# Substitutions in a minibinder against a DUF1842 domain-containing protein

The target was a DUF1842 domain-containing protein from unclassified Planctomycetota.

Target sequence: MEIEAFLLCDAATEQQGKLNILGAFDNIWAKQLPAKHPQCSIAARIRFETIEQGDHSVRIQIIDEDGHNIAPKLEGQIAFRPGPNLGSSAANLILNIHGLEFKKYGRYQIDLAVDSQIQASLPLRVSEVPTKPGM

Starting binder: SEEDEEEDHSGVLDELIKSGEGVDFRLKFKTNYKLKKSDSPELTERKIRRLRRFYERFVERQREKGYKVKLKFEVDEDLKVTVEVEIEYKAPQQ

Modelled complex:
């Protein structure tokens, strides 16, 4: 099993197995807190080989520096059931997230776990926009 | 205008898109909201109705994409709202 893609982005789409990722980013600038990010996407592409047929657990979560989830985590199963002639398959997963709220400036982390093992992590920083009250 | 209307459901999954030959998904998310006991019964009911409507609309959008979706929405005596959404997609058999 391989993670072929895992990105936080402005938008992601899928067309006939093709994953489109627009505007991958790792920093959000905010003038004040709480900061609401109107729209973002988490896109993943996970490759399973024929020997890996069966059920696989998956979890995606966004955590702050204290390890608290800032949004509901996604949990579940991906079942890979290939036909006799299918060698491997990539699963695309797109989570479109509306109104993601950050209550603190600082570092956040987005984790992808498969079969209870973290397989990929993304950094995210929420940064305060500098205020210039003069020189 | 009210700038807080989105706080009660921040970070909600608006869409789940999957693809993959021979791949089925069964995915869920669970969240809890604690409503203030100090709110009036009318305000409490309005907040519960707003949360319920938000998740019902989310479920409808997923079903329009062809997903099988289950929603569990419960409010207990302590004004804890539990929301659980399960989304299932099965690939066509080859």
């Amino acid at each position: 099993m391989e993670i072929e893609a895992f990105l936080l982005c402005d938008a992601a789409t899928e067309q006939q197995g093709k994953l489109n990722i627009l505007g991958a980013f790792d920093n959000i600038w905010a003038k004040q807190l709480p900061a609401k990010h109107p729209q973002c996407s988490i896109a993943a592409r996970i490759r399973f080989e024929t020997i890996e047929q069966g059920d696989h657990s998956v979890r995606i979560q966004i955590i702050d520096e204290d390890g608290h989830n800032i949004a509901p985590k996604l949990e579940g199963q991906i079942a890979f059931r290939p036909g006799p002639n299918l060698g491997s398959s990539a699963a695309n997963l797109i989570l479109n997230i509306h109104g993601l709220e950050f209550k603190k400036y600082g570092r956040y982390q987005i984790d992808l776990a498969v079969d209870s093992q973290i397989q990929a992590s993304l950094p995210l920083r929420v940064s305060e926009v500098p205020t210039k009250p003069g020189m | 205008s009210e700038e807080d209307e989105e706080e009660d459901h921040s970070g909600v999954l608006d869409e789940l898109i999957k693809s993959g030959e021979g791949v089925d998904f069964r995915l869920k998310f669970k969240t809890n909201y604690k409503l203030k006991k100090s709110d009036s019964p009318e305000l409490t009911e309005r907040k519960i109705r707003r949360l319920r409507r938000f998740y019902e609309r989310f479920v409808e959008r997923q079903r329009e994409k062809g997903y099988k979706v289950k929603l569990k929405f419960e409010v207990d005596e302590d004004l804890k709202v539990t929301v659980e959404v399960e989304i299932e997609y099965k690939a066509p058999q080859q």

All structures and binding outcomes here were predicted by computer, not measured.

## 1. Leu13 to Phe

Leu13, in the binder's first strand, rested against target Leu95. Substituting Phe appeared beneficial to predicted binding, and this mutant became the reference, the design on which further substitutions were made. The ring reached target Pro72, Leu74, Leu95 and Ile97, probably filling a hydrophobic patch that leucine had only partly covered.

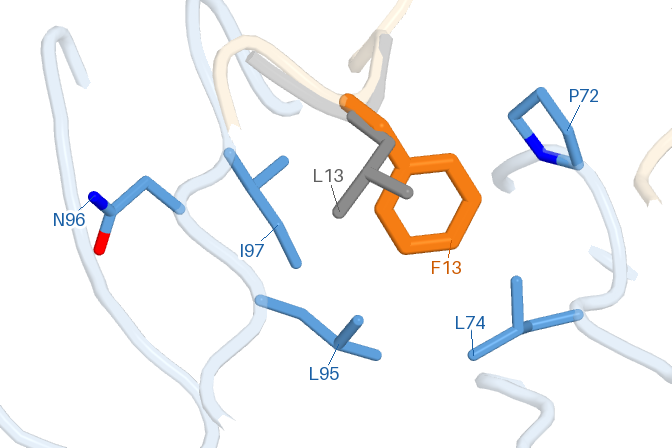
Leu13 to Phe, with the old side chain gray, the new one orange, and target Pro72, Leu74, Leu95, Asn96 and Ile97 blue. In every panel, a dashed line is a polar contact in that particular model; the text follows the consensus of the predictions, so the two can differ.

## 2. Leu27 to Gln

Leu27, in the binder's second strand, lay against target Leu74 and Gly76. The Gln mutant was predicted to bind far less tightly than the reference and was dropped. Gln27 only grazed target Gln77, and binder Glu15 lost its backbone hydrogen bond to target Asn96. A polar amide probably suited this nonpolar surface poorly.

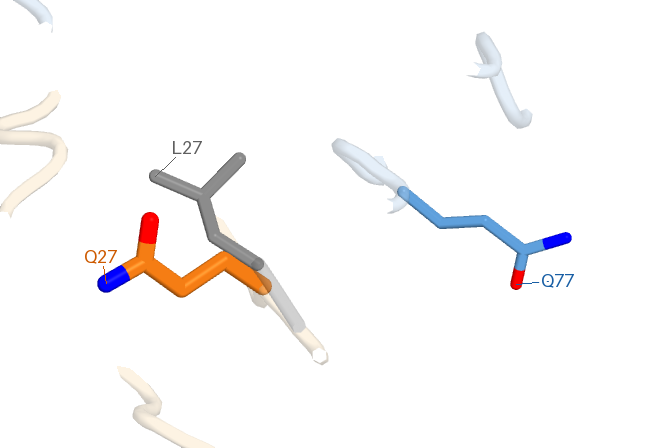
Leu27 to Gln near target Gln77, with the old binder overlaid on the new pose.

## 3. Phe13 to Ala and Glu21 to Arg

Binder Phe13 covered the patch around target Leu95, while loop residue Glu21 touched target Leu86 and hydrogen-bonded through its backbone to Ser89. The computed outcome against the reference was a loss, and neither substitution was kept. Arg21 preserved both loop contacts, but Ala13 hardly reached the target, and binder residues 11, 12 and 14 lost backbone hydrogen bonds. The missing ring was the likelier cause, though it was not tested alone.

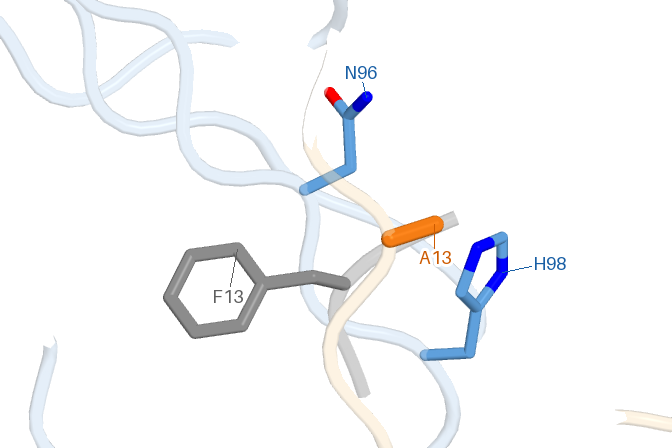
Phe13 to Ala near target Asn96 and His98, with the old binder overlaid on the new pose.

## 4. Phe25 to Val and Phe29 to Ile

In the binder's second strand, Phe25 contacted target Ile78 and Phe29 contacted target Pro72. The pair of substitutions appeared detrimental to predicted binding and was set aside. Val25 still met Ile78 and Ile29 met target Leu74, but binder Leu27 lost contact with target Gly76. The smaller side chains may have filled the interface less well, although their effects could not be separated.

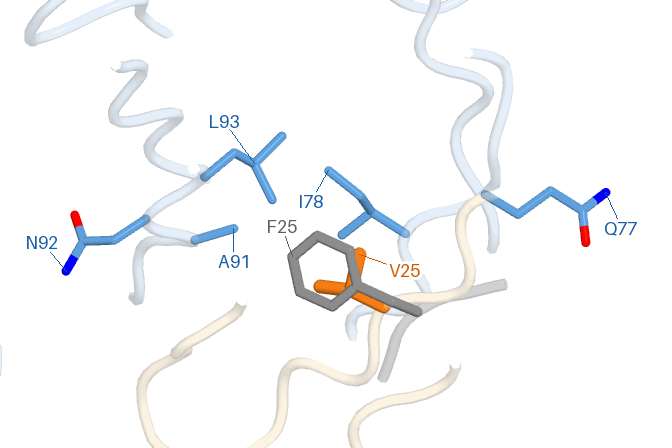
Phe25 to Val, with target Gln77, Ile78, Ala91, Asn92 and Leu93.

## 5. Leu16 to Tyr

Leu16, in the binder's first strand, sat against target Leu74 and Leu95. The Tyr mutant was modelled as binding less tightly than the reference, so leucine stayed. Tyr16 instead contacted target Ile94 and paired with its backbone, while binder Glu15 lost its backbone bond to target Asn96. The larger, more polar ring may not have fitted leucine's space.

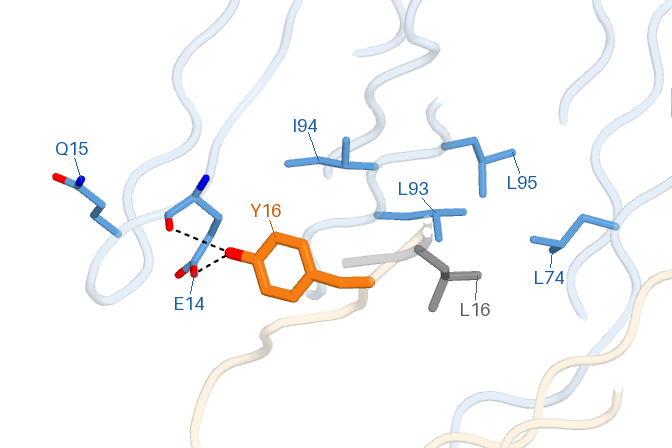
Leu16 to Tyr, with target residues including Leu74, Leu93, Ile94 and Leu95.

## 6. Ser19 to Glu

Binder Ser19, in the first strand, hydrogen-bonded to target Glu14 and Asn92 and paired with the latter's backbone. Relative to the reference, the predicted result for Glu was a loss, and serine was retained. Glu19 made none of those bonds and only brushed target Ala90 and Ala91. Its extra length, and repulsion from target Glu14, were plausible causes.

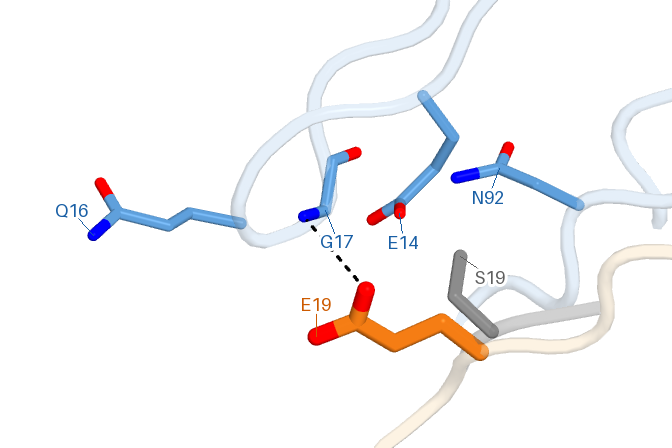
Ser19 to Glu, with target Glu14, Gln16, Gly17 and Asn92.

## 7. Lys18 to Pro

Lys18, in the binder's first strand, made only glancing contact with target Asn92 and Leu93. Proline appeared strongly beneficial to predicted binding and was carried into the reference. Its own contacts were just as faint, but binder Val23 now met target Ile78 and Phe80, while binder Leu27 loosened from target Leu74 and Gly76. Local contacts did not explain so large a gain; removing a charge beside hydrophobic residues, or reshaping the strand, may have helped.

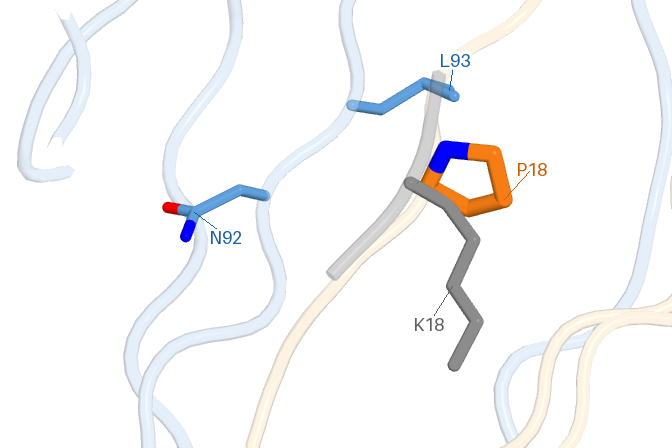
Lys18 to Pro beside target Asn92 and Leu93.

## 8. Gly11 to Asp

Gly11 began the binder's first strand and paired with the backbone of target Gly99. The Asp mutant was expected to bind about as tightly as the reference and was not adopted. Asp11 lost that pairing and merely skimmed target His98, and binder Ser10 let go of target Glu101. These peripheral contacts apparently contributed little.

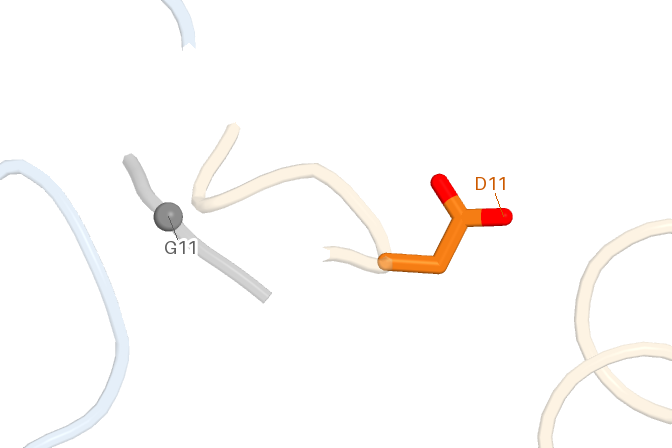
Gly11 to Asp, with the old binder overlaid on the new pose and no target residue close enough to draw.

## 9. Asp14 to Ala and Ile17 to His

Binder Asp14 and Ile17, both in the first strand, lay against target Asn96 and Ile94 respectively and paired with their backbones. The computed outcome was a loss against the reference, which stayed unchanged. Both pairings disappeared and the binder shifted, leaving Ala14 faintly touching target Leu95 and His17 near target Asn92. Disturbed strand alignment was a likely reason, but either substitution could have caused it.

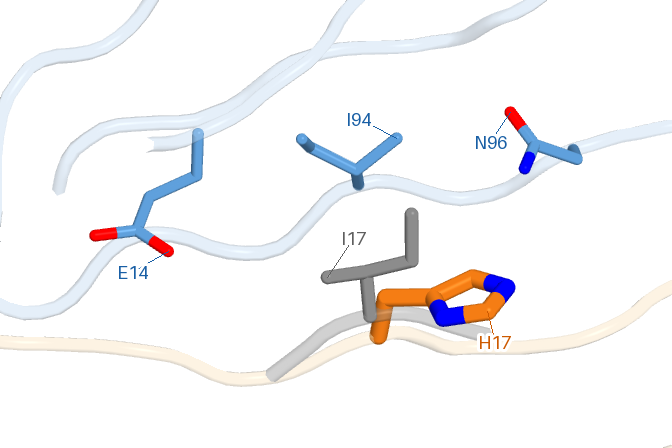
Ile17 to His, with target Glu14, Ile94 and Asn96.

## 10. Glu7 to Gln and Asp24 to Tyr

Binder Glu7, in a loop, had no stable target contact, and second-strand Asp24 paired with the backbone of target Ala79. Together the substitutions appeared detrimental to modelled binding and were discarded. Gln7 remained unengaged, while Tyr24 kept the pairing and added contact with target Arg81. The contacts did not explain the loss, though removing a negative charge near that arginine may have mattered.

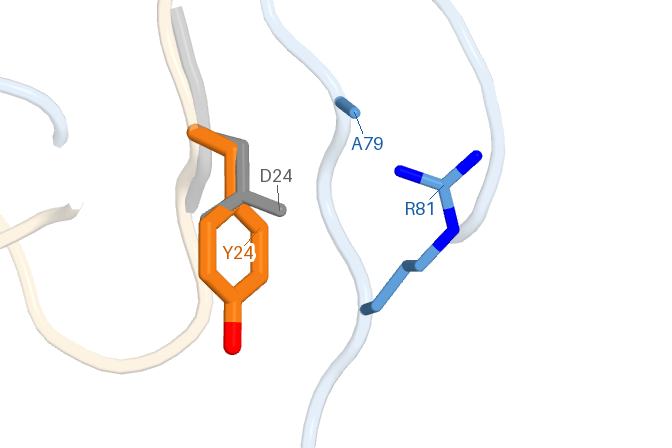
Asp24 to Tyr beside target Ala79 and Arg81.

## 11. Pro18 to Trp

Binder Pro18 only skirted target Asn92 and Leu93. The Trp mutant was predicted to bind about as tightly as the reference, so proline stayed. Trp18 lay against target Ile78, Ala91 and Leu93, while binder Phe13 lost contact with target Leu74. That two such different residues fared alike suggested that replacing lysine with something nonpolar mattered more than proline's rigidity.

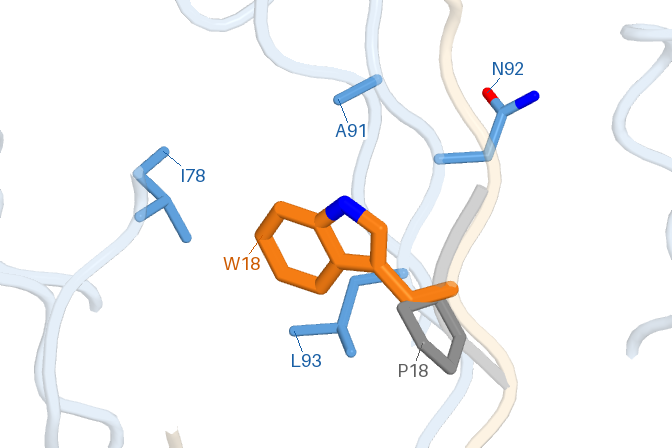
Pro18 to Trp, with target Ile78, Ala91, Asn92 and Leu93.

## 12. Gly22 to Val

Gly22, in the loop between the binder's two interface strands, paired with the backbone of target Arg81. Compared with the reference, Val was a wash for predicted binding and was not kept. It preserved the bond and touched target Phe80, Arg81, Pro82 and Leu86, while binder Glu21 lost contact with Leu86. The new packing may simply have replaced the old.

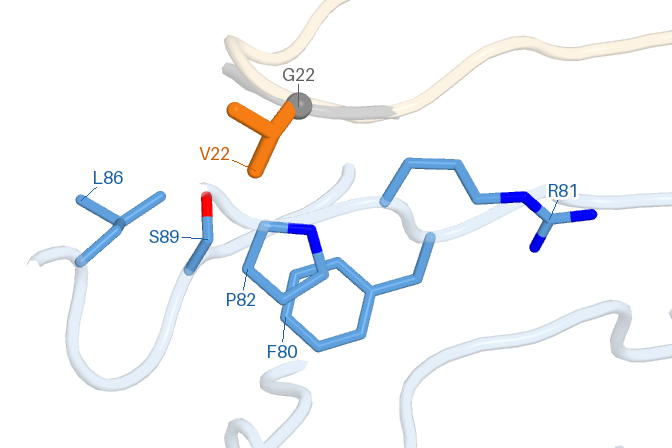
Gly22 to Val, with target Phe80, Arg81, Pro82, Leu86 and Ser89.

## 13. Glu21 to Leu

In the same binder loop, Glu21 leaned on target Leu86 and bonded through its backbone to target Ser89. Leucine appeared inconsequential for computed binding, and the reference stood. Leu21 made both contacts, as arginine had earlier, suggesting that they depended little on side-chain charge.

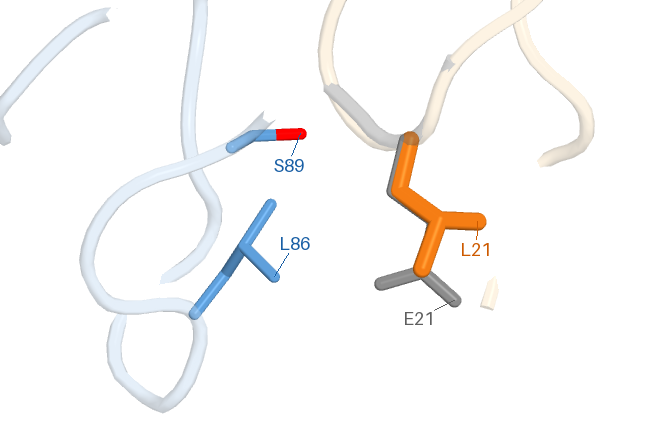
Glu21 to Leu beside target Leu86 and Ser89.

## 14. Val12 to Leu and Phe25 to Pro

Binder Val12, in the first strand, paired with the backbone of target His98, and binder Phe25 covered target Ile78 and Ala91. This mutant was predicted to bind far less tightly than the reference and was dropped. Leu12 lost the pairing, Pro25 had no lasting target contact, and binder Leu16 and Val23 lost packing. Proline lacks both an aromatic ring and a backbone NH and probably disrupted the second strand, though Leu12 may have contributed.

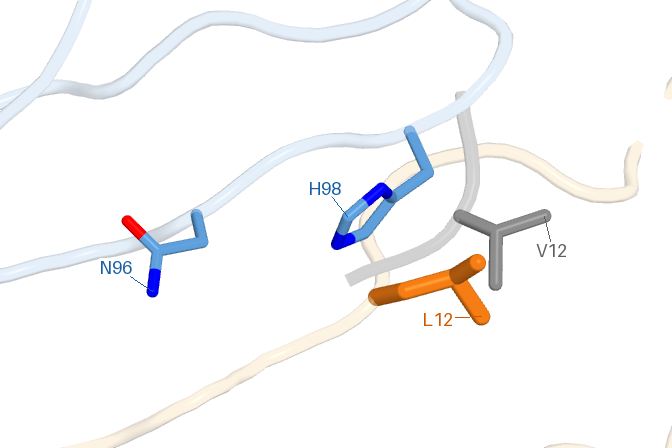
Val12 to Leu beside target Asn96 and His98.

## 15. His9 to Tyr and Ile17 to Thr

Binder His9, in a loop, made no persistent target contact, while Ile17 rested on target Ile94 and paired with its backbone. The predicted outcome against the reference was a gain, and both substitutions were carried forward. Tyr9 stayed unengaged and Thr17 kept only the pairing, but binder Asp14 gained contact with target His98, and binder Pro18 with target Leu93. Threonine, β-branched like isoleucine, may have preserved the strand while letting it settle, but neither substitution could be credited alone.

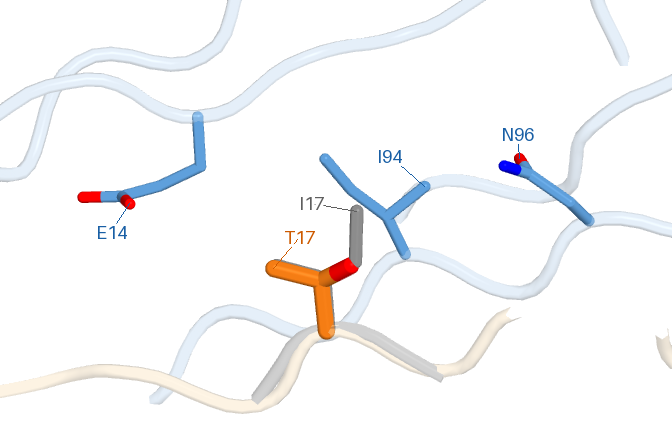
Ile17 to Thr, with target Glu14, Ile94 and Asn96.

## 16. Phe25 to His and Leu27 to Ala

Binder Phe25 sat on target Ile78 and Ala91, while Leu27 lightly touched target Val58, Leu74, Glu75, Gly76 and Leu93. The substitutions appeared strongly detrimental to predicted binding and were not kept. His25 only grazed target Gln77 and Ile78, Ala27 brushed target Glu75 and Gly76, and binder Pro18 and Val23 lost packing. Together the changes probably removed too much hydrophobic surface.

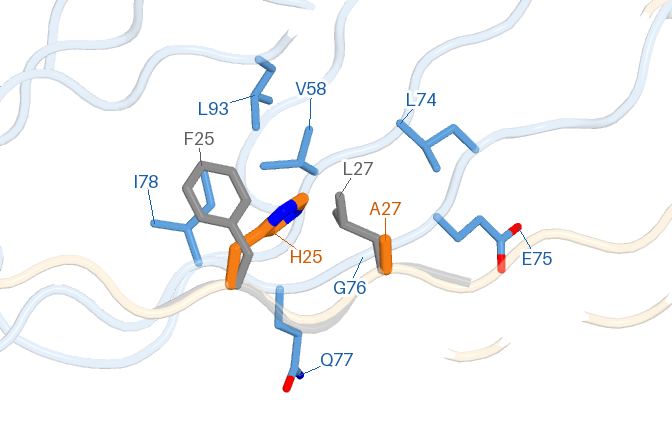
Phe25 to His and Leu27 to Ala, with target residues including Val58, Leu74, Ile78 and Leu93.

## The final design and what the target favored

Mutant 15 was the best design, with far better predicted binding than the start and a confidently modelled interface. It carried His9 to Tyr, Leu13 to Phe, Ile17 to Thr and Lys18 to Pro.

Final binder: SEEDEEEDYSGVFDELTPSGEGVDFRLKFKTNYKLKKSDSPELTERKIRRLRRFYERFVERQREKGYKVKLKFEVDEDLKVTVEVEIEYKAPQQ

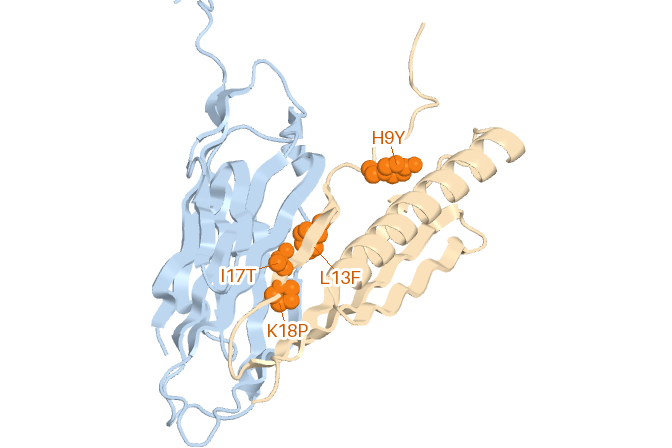
The final complex, with the target pale blue, the binder pale orange and the side chains that differ from the start as orange spheres.

The predictions favored a binder that paired backbones with two target strands: binder residues 11 to 19 along target Gly99 to Asn92, and binder residues 22 to 28 along target Arg81 to Glu75. Between these strands they favored hydrophobic side chains. Phe13 did better than leucine on the patch formed by target Pro72, Leu74, Leu95 and Ile97, with binder Leu16 and Phe29 alongside, while binder Val23 and Phe25 covered target Ile78 and Ala91.

Elsewhere on the binder, they favored leucine at 27, nonpolar Pro or Trp over Lys at 18, and a small hydrogen-bonding serine at 19. A β-branched residue at 17 was compatible with strand pairing, and positions 11, 21 and 22 tolerated their single substitutions without benefit.

The predictions argued against a polar amide at 27, tyrosine at 16 and glutamate at 19. They also disfavored every mutant that gave up Phe13 or Phe25, although each of those carried a second substitution.